The target was a phage gp6-like head-tail connector protein, from a family that helps join a phage's capsid to its tail. The sequence used here may represent just one domain.

Target sequence: MENENIKSIVEEVKEYLNITWIEEDAKIEKMVVRGINYLENEIAGIALDFKDNFNRELLFNYCRYVRNNAIEYFEENFSKELFRLQIKSAANEVTKI

The binder was an antibody Fv, made of a heavy variable domain (VH) and a light one (VL).

Starting design: VH: QVQLQESGPGLVAPSQSLSITCTVSGFSITKDPFNWVRQPPGKGLEWLGMILIFGAPDYNSALKSRLSISKDNSKSQVFLKMNSLHTDDTARYYCARLRLLDFDYWGQGTTLTVSS VL: DIVLTQSPASLSASVGETVTITCRASGNIDNALAWYQQKQGKSPQLLVYYASYLADGVPSRFSGSGSGTQYSLKINSLQPEDFGSYYCQHLYDVPLTFGGGTKLEIK

Computed backbone of the complex, before any changes:
């Protein structure tokens, strides 16, 4: 279920960001949902598997940039990774047919 | 109708700079990377670099110090600049769209001759 | 940087023959490889993407194959319009390098 995946991702993001308290859980969940939507709809054009380490790491860095008020630099600093995500996603779509 | 059209100076002296413009019509340049490729007379294709959808460039490592690639989304234009030209830079210069897994549209190319 | 070694550099064949052009990558490119045909004085045109998928309008006598580091373009029953140069390109990672090319001449 999508909700279970999001909760698991939120716990991983908290660990990545060294957040041990629960008071920010709703804020982090919104950040995670925003990051997933961005990576799937604006970059890849398809649904993504966040069990994949490359996809997961990219989501974690998105969240880190959002939390540190640096999101305007994310696309520039991760241009190569975002390009690879697009290529990888296109390759996955081709092989499903 | 989809078109990529390169325009440039044609003839340039050594040590000067090149500017080539790729004008794109028939689709938006905001959704796909655009690439520069050159071909010296009688030789193969050499990838020069690209501009990613968010405006970050990446370059052929051997030429990186002399290249600058940029774009203007509002004008539907992609730009190539190359400094410190040598006669070895004589080639036909192409722009090409990267569409997911390949370069699907190429311009006709524009010839640059570097000569005294 | 991934280097593509294309062979042969030139090839002569008769109409009706079958030819194979190879492209070897210096590292795994996971089928992110395209083949292009370039006729004299023209821009390159896509033949094959993702190692084995034909571009729209490309005759079925063309086929691509391979995986990992080794790839091939096969042309069955050569036609007069097939002469020209052929290039492989990988799209696995930047730089998006090309092979050195194969010039195909029809006898």
């Amino acid at each position: 279920m999508e909700n279970e995946n999001i909760k698991s991702i939120v716990e991983e993001v908290k660990e990545y960001l060294n957040i041990t308290w629960i008071e920010e859980d709703a804020k982090i969940e919104k950040m995670v949902v925003r990051g997933i939507n961005y990576l799937e709809n604006e970059i890849a054009g398809i649904a993504l598997d966040f069990k994949d380490n490359f996809n997961r790491e990219l989501l974690f860095n998105y969240c880190r940039y959002v939390r540190n008020n640096a999101i305007e630099y994310f696309e520039e600093n991760f241009s190569k990774e975002l390009f690879r995500l697009q290529i990888k996603s296109a390759a996955n779509e081709v092989t499903k047919i | 109708q989809v078109q990529l059209q390169e325009s440039g100076p044609g003839l340039v002296a050594p040590s000067q700079s090149l500017s080539i413009t790729c004008t794109v019509s028939g689709f938006s340049i905001t959704k796909d990377p655009f690439n520069w490729v050159r071909q010296p007379p009688g030789k193969g294709l050499e990838w020069l670099g690209m501009i990613l959808i968010f405006g970050a460039p990446d370059y052929n490592s051997a030429l990186k110090s002399r290249l600058s690639i940029s774009k203007d989304n509002s004008k539907s234009q992609v730009f190539l600049k190359m400094n410190s030209l040598h006669t070895d830079d004589t080639a036909r210069y192409y722009c090409a769209r990267l569409r997911l897994l390949d370069f699907d549209y190429w311009g006709q190319g524009t010839t640059l001759t570097v000569s005294s | 940087d991934i280097v593509l070694t294309q062979s042969p550099a030139s090839l002569s064949a008769s109409v009706g023959e079958t030819v194979t052009i190879t492209c070897r990558a210096s590292g795994n490119i996971d089928n992110a490889l395209a083949w292009y045909q370039q006729k004299q004085g023209k821009s390159p045109q896509l033949l094959v993407y993702y190692a084995s998928y034909l571009a729209d309008g490309v005759p079925s006598r063309f086929s691509g194959s391979g995986s990992g580091t080794q790839y091939s373009l096969k042309i069955n029953s050569l036609q007069p319009e097939d002469f020209g140069s052929y290039y492989c390109q990988h799209l696995y990672d930047v730089p998006l390098t090309f092979g050195g090319g194969t010039k195909l001449e029809i006898k």

The site lay on the target's helices, taking in E42 and I43 along with a stretch from E75 to T95 that mixes hydrophobic, polar and charged side chains. Numbering runs sequentially along each chain rather than following an antibody scheme. Binder residues carry a VH or VL label, and unlabelled residues belong to the target.

Every structure and every change in binding described here came from computation, not experiment. Each candidate was built on the best design so far, called the template, and compared with it.

## Candidate 1: VH L101N and VL L96F

The first candidate put a polar asparagine into CDR-H3 with VH L101N and an aromatic ring into CDR-L3 with VL L96F. The starting design could not be placed reliably on the target, so neither leucine had known contacts.

With both substitutions in place, the binder was predicted to underperform the template. Its position was also uncertain, leaving no contacts to explain the loss and no way to divide the blame. Both leucines stayed.

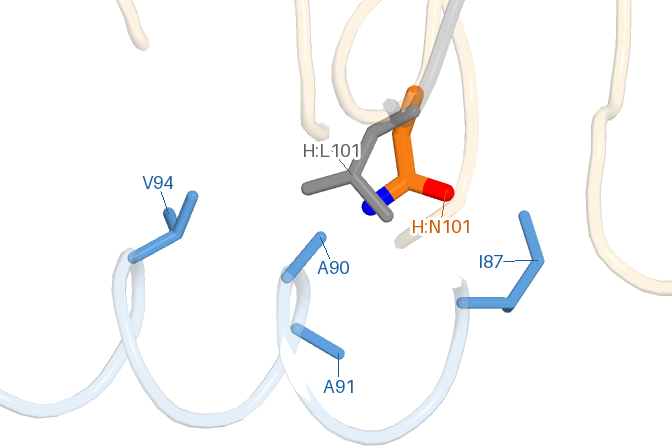
The VH L101N substitution with target I87, A90, A91 and V94, showing the old side chain in gray, the new one in orange and the target's residues in blue. Here and below, any dashes link polar atoms that lie close in one sampled model; the text goes by what most predictions agree on, which may be fewer bonds.

## Candidate 2: VL Y92F

VL Y92F removed the hydroxyl from a CDR-L3 tyrosine whose partners on the target were unknown.

On a quick pass, the computed binding looked unchanged. The model still offered no dependable placement, so this said little about what the hydroxyl might do at an interface. The tyrosine was retained.

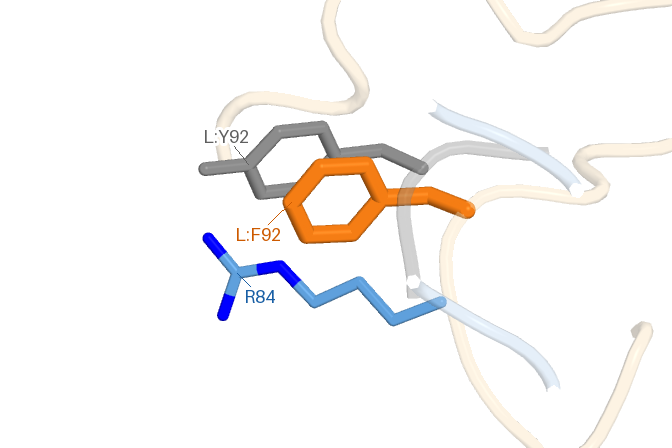
The VL Y92F substitution with target R84.

## Candidate 3: VH F54R

In CDR-H2, VH F54R exchanged a hydrophobic ring, with no established contacts, for a long, positively charged side chain.

The predicted verdict on binding was neutral. Arginine can pair with acidic residues, but the complex remained too uncertain to show whether it did. The template kept its phenylalanine.

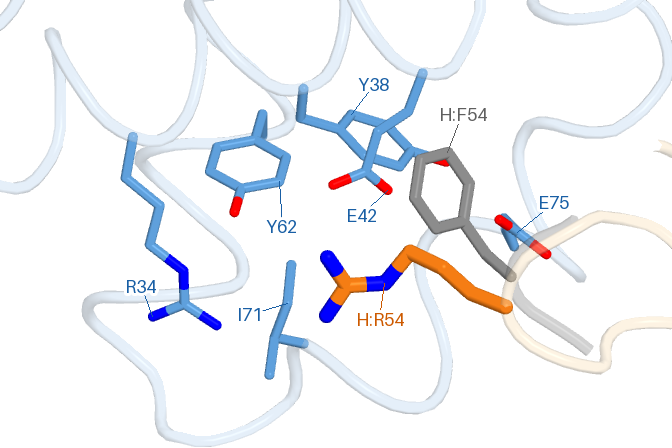
The VH F54R substitution, with the old binder overlaid on the new pose and target R34, Y38, E42, Y62, I71 and E75 drawn.

## Candidate 4: VH L100I

VH L100I kept the size and hydrophobicity of a CDR-H3 residue while moving its branch point next to the backbone. What the leucine touched was still unknown.

In the model, the substitution seemed to diminish affinity. Branching so close to the backbone can restrict a loop's shape, although without a trustworthy complex that was only a guess. The isoleucine was dropped.

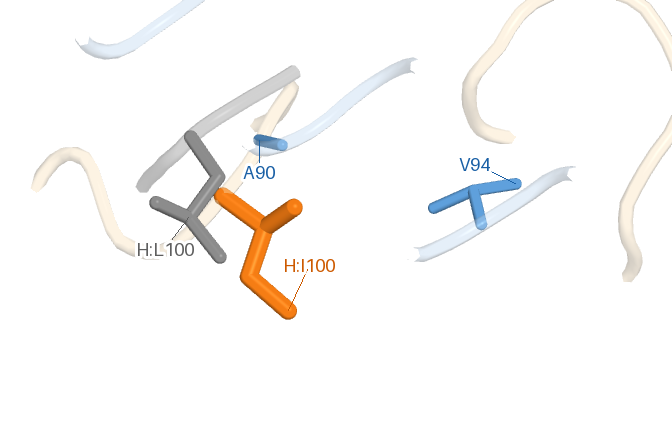
The VH L100I substitution with target A90 and V94.

## Candidate 5: VH L101F

VH L101F replaced the neighboring leucine, also without assigned contacts, with a larger, flatter hydrophobic group.

Once it was introduced, the predicted affinity was compromised. The binder again had no settled position, so the cause was unclear. Both candidates that replaced VH L101 had now lost ground, though only this one isolated the position. The leucine remained.

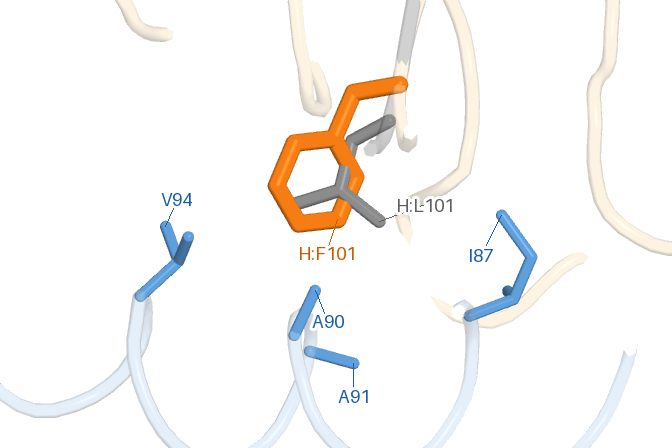
The VH L101F substitution with target I87, A90, A91 and V94.

## Candidate 6: VH I53Y

VH I53Y put a hydroxyl-tipped ring into CDR-H2, in place of an isoleucine with no known partners.

It left the design about an equally good binder, by prediction. No reliable binding geometry emerged for the tyrosine either, and the starting design continued as the template.

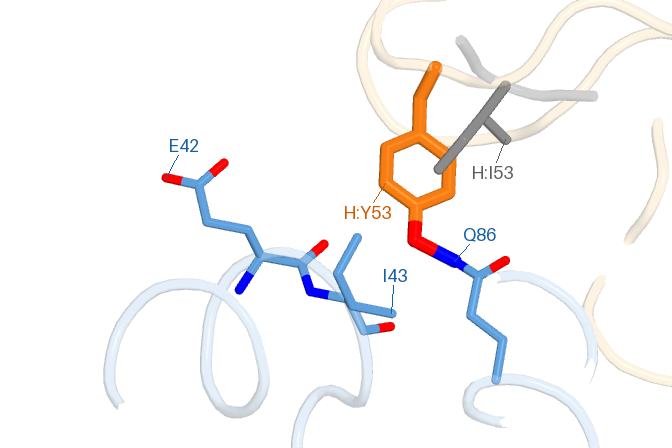
The VH I53Y substitution with target E42, I43 and Q86.

## Candidate 7: VH P33N

VH P33N replaced a proline in CDR-H1. No contacts could be assigned to this residue, whose ring constrains the backbone and cannot donate a hydrogen bond.

With asparagine in place, the binder was predicted to outperform the template by a wide margin. The model now placed it on the target with confidence, and VH N33 formed a hydrogen bond to Q86. Asparagine and glutamine pair naturally because each amide can both donate and accept. That bond may have fixed the binder's position, and releasing the proline's constraint may also have helped the loop fit. This candidate became the template.

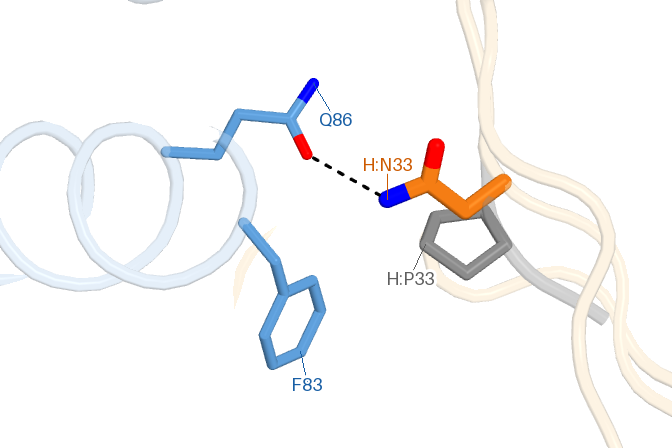
The VH P33N substitution with target F83 and Q86.

## Candidate 8: VL Y92F

VL Y92F came up again on the new template, where the tyrosine rested against R84.

At a glance, the change looked binding-neutral in the prediction. Phenylalanine only grazed R84, yet the looser contact carried no clear cost, suggesting that the hydroxyl contributed little. The template kept its tyrosine.

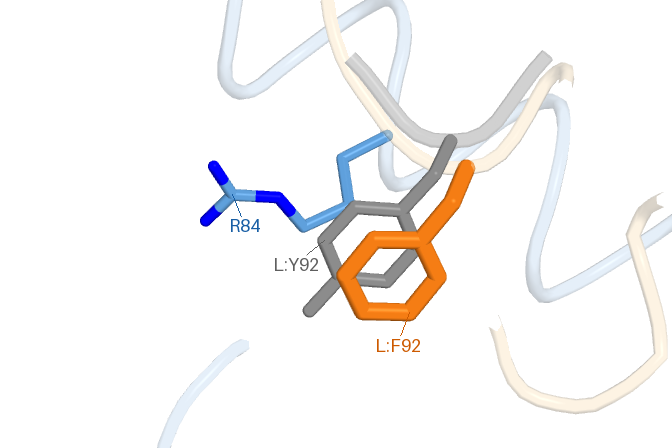
The VL Y92F substitution with target R84.

## Candidate 9: VL L96Y

VL L96Y introduced a bulkier, more polar side chain where the leucine had been packed against F83.

The computed verdict was unfavorable. The tyrosine made only marginal contact with F83, and the interface rearranged. Hydrogen bonds from VH N33 to Q86 and from VH D58 to S79 disappeared, as did the packing of VH L101 on I87. New contacts, VH N33 with F83, VH L52 with K80 and VH L100 with I87, apparently did not compensate.

A ring at this position was probably too large to leave the surrounding contacts intact, which would also fit the loss in the earlier candidate containing VL L96F. The leucine stayed.

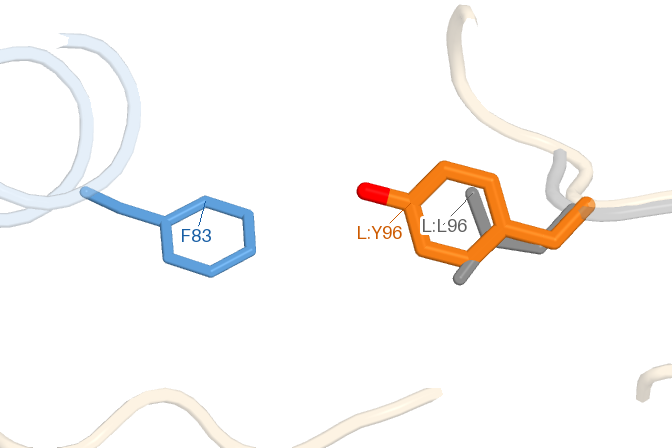
The VL L96Y substitution with target F83, with the old binder overlaid on the new pose.

## Candidate 10: VH I53F

VH I53F placed a nonpolar ring where the isoleucine had only brushed E42 and Q86.

The substitution seemed to enhance the modelled affinity. Phenylalanine packed against I43, probably because its extra reach let it meet a hydrophobic partner. Tyrosine has similar reach and had brought no gain, but it was tried before the binder had a defined position, so that result could not be pinned on its hydroxyl. VH F53 joined the template.

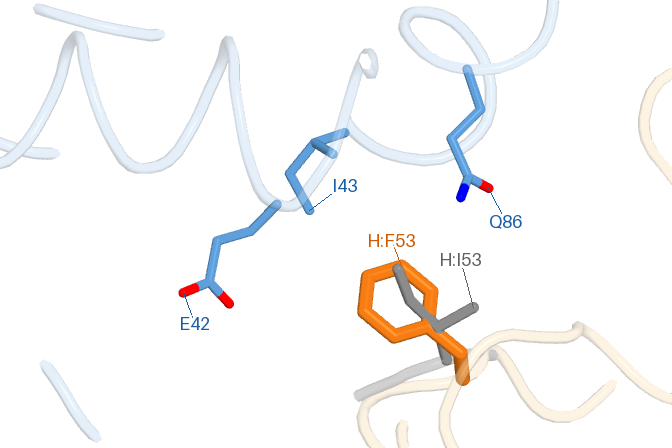
The VH I53F substitution with target E42, I43 and Q86.

## Candidate 11: VH F53I and VH L98F

This candidate combined VH F53I, restoring isoleucine where the ring lay against I43, with VH L98F, enlarging a CDR-H3 leucine that sat against F83.

With the pair introduced, predicted affinity was severely compromised. VH I53 made only glancing contact with E42, I43 and Q86, while VH F98 packed on both F83 and I87. VH L101 lost its hold on I87, although VH L100 gained contact with Q86 and VL Y50 with V94.

Giving up the I43 packing likely explained part of the loss. The drop was larger than the earlier gain from VH I53F, hinting that VH F98 also hurt, perhaps by crowding VH L101 away from I87. Neither substitution was kept.

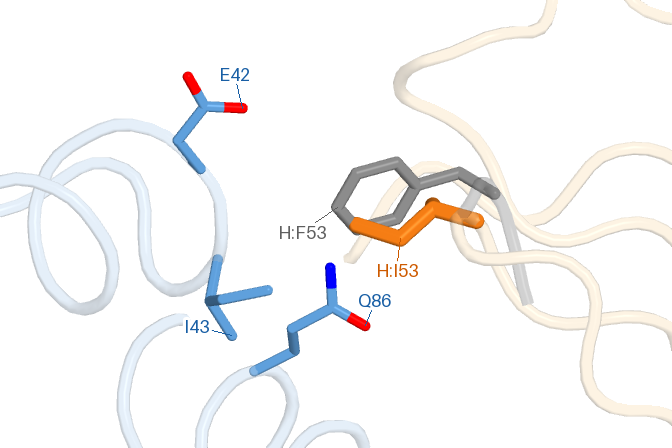
The VH F53I substitution with target E42, I43 and Q86.

## Candidate 12: VL Y53R and VL D93Q

VL Y53R changed a CDR-L2 tyrosine that packed against the target's V94. Alongside it, VL D93Q removed the charge from a CDR-L3 aspartate that scarcely reached R84.

Together they left the design a stronger predicted binder. VL R53 preserved the packing on V94 and added a hydrogen bond to its backbone. VL Q93 settled against R84, and VL Y50 also picked up contact with V94.

Arginine plausibly suited this spot because its hydrocarbon stem can lie along a valine while its tip donates a hydrogen bond. Glutamine's added length may have served better than a negative charge held too far from R84. Their separate contributions were unknown, and both were carried forward.

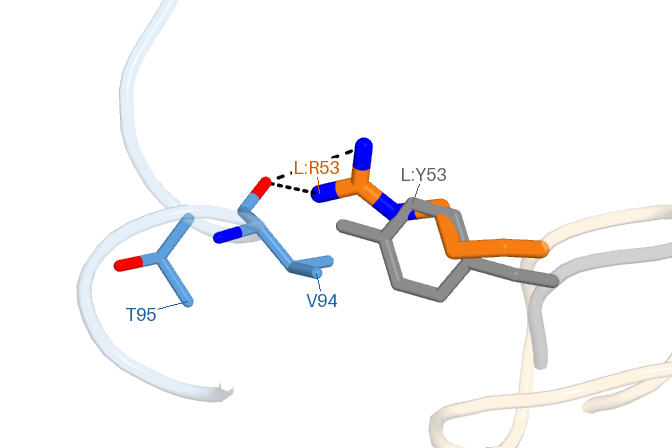
The VL Y53R substitution with target V94 and T95.

## Candidate 13: VH L100G

VH L100G removed the entire side chain from a leucine that rested on A90.

With glycine in place, the binder was predicted to outperform the template. The new residue made only faint contact with I87 and A90, so direct packing did not explain the gain. Glycine may have let CDR-H3 adopt a more comfortable shape, an idea consistent with the earlier loss from the more restrictive isoleucine. It became part of the template.

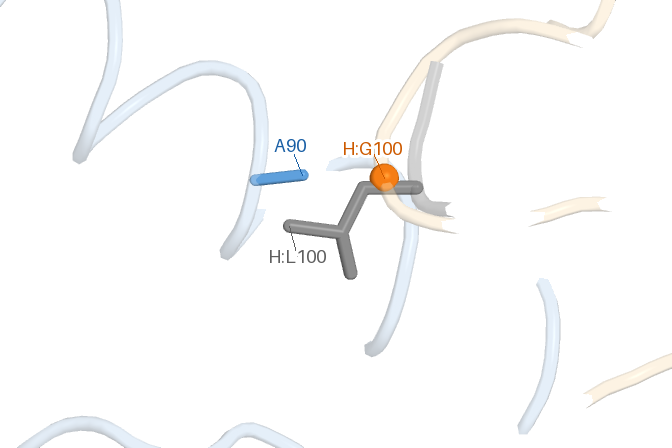
The VH L100G substitution with target A90.

## Candidate 14: VH G100M and VL V94T

VH G100M put a long, flexible side chain where glycine lightly touched I87 and A90. It came with VL V94T, which swapped a methyl for a hydroxyl on a CDR-L3 valine packed against F83.

On a quick pass, the pair seemed to make no difference to computed binding. VH M100 packed on A90, while VL T94 kept the F83 contact and formed a hydrogen bond to K80. Both substitutions may have been harmless, or one may have offset the other. In either case the added contacts brought no net benefit, and the template was unchanged.

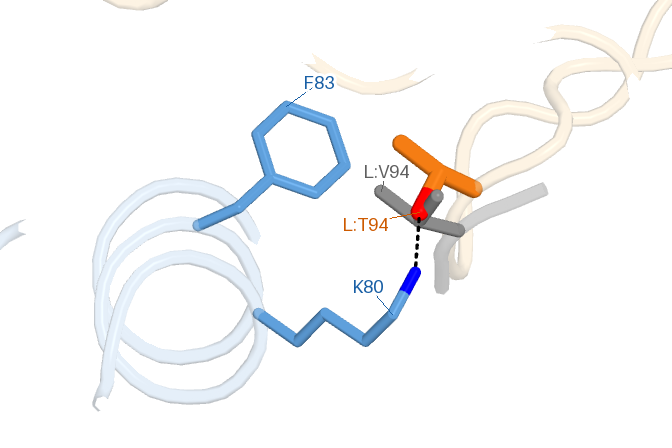
The VL V94T substitution with target K80 and F83.

## Candidate 15: VH L52Y

VH L52Y enlarged a CDR-H2 leucine that lay against S79 and F83.

The predicted binding verdict was neutral. Tyrosine maintained both contacts, and VH D58 and VL V94 gained packing against K80, but VL Q93 lost its packing on R84. The position apparently had room for a ring, with the small shifts elsewhere roughly cancelling out. The leucine was retained.

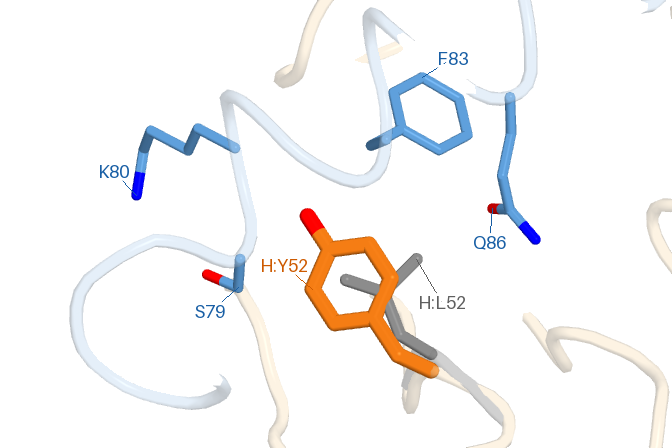
The VH L52Y substitution with target S79, K80, F83 and Q86.

## What the predictions favored

The best design overall was candidate 13, carrying VH P33N, I53F and L100G together with VL Y53R and D93Q. It had a confidently modelled interface and was predicted to bind far better than the starting design.

Final design: VH: QVQLQESGPGLVAPSQSLSITCTVSGFSITKDNFNWVRQPPGKGLEWLGMILFFGAPDYNSALKSRLSISKDNSKSQVFLKMNSLHTDDTARYYCARLRGLDFDYWGQGTTLTVSS VL: DIVLTQSPASLSASVGETVTITCRASGNIDNALAWYQQKQGKSPQLLVYYASRLADGVPSRFSGSGSGTQYSLKINSLQPEDFGSYYCQHLYQVPLTFGGGTKLEIK

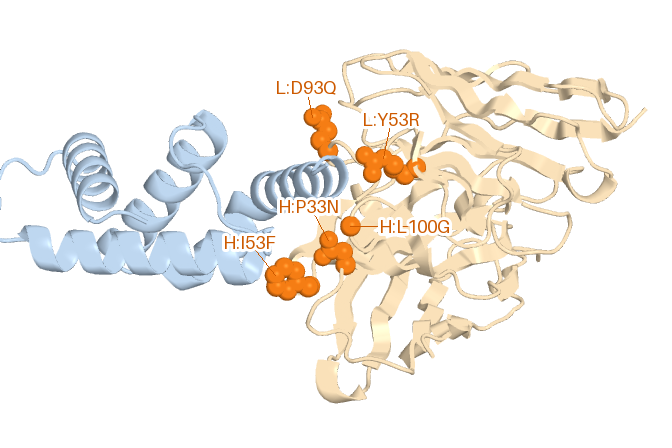
The whole final complex, with the target in pale blue, the binder in pale orange and side chains that differ from the start shown as orange spheres.

The predictions favored a hydrophobic center around the target's F83, supplied by VH M50, L52 and L98 and VL V94 and L96. Beside it, they favored a hydrogen-bond partner for Q86, with VH N33 giving the largest gain from a single substitution.

On one flank, the models preferred an aromatic ring at VH 53 to reach I43, next to VH F54, which covered I43, E75, S79 and L82. On the other, VH L101 lay across I87, A90 and V94, and VL Y50 across A91, V94 and T95. Glycine was preferred over leucine at VH 100, despite touching less of the target.

Polar contacts completed the modelled interface. VH D58, which was never varied, formed a hydrogen bond to S79 and a salt bridge with K80. VL Y92 and Q93 packed on R84, the tyrosine also bonding to it through its own backbone, and VL R53 bonded to the backbone of the target's V94. The long polar side chains at VL 53 and 93 were supported only as a pair.

The predictions argued against swapping leucine for an aromatic ring at VL 96 and, less certainly, at VH 98 and VH 101. They also discouraged proline at VH 33 and isoleucine at VH 100. Extra contacts were no guarantee of better predicted binding, especially when they came at the expense of the Q86 hydrogen bond or the packing of VH L101 on I87.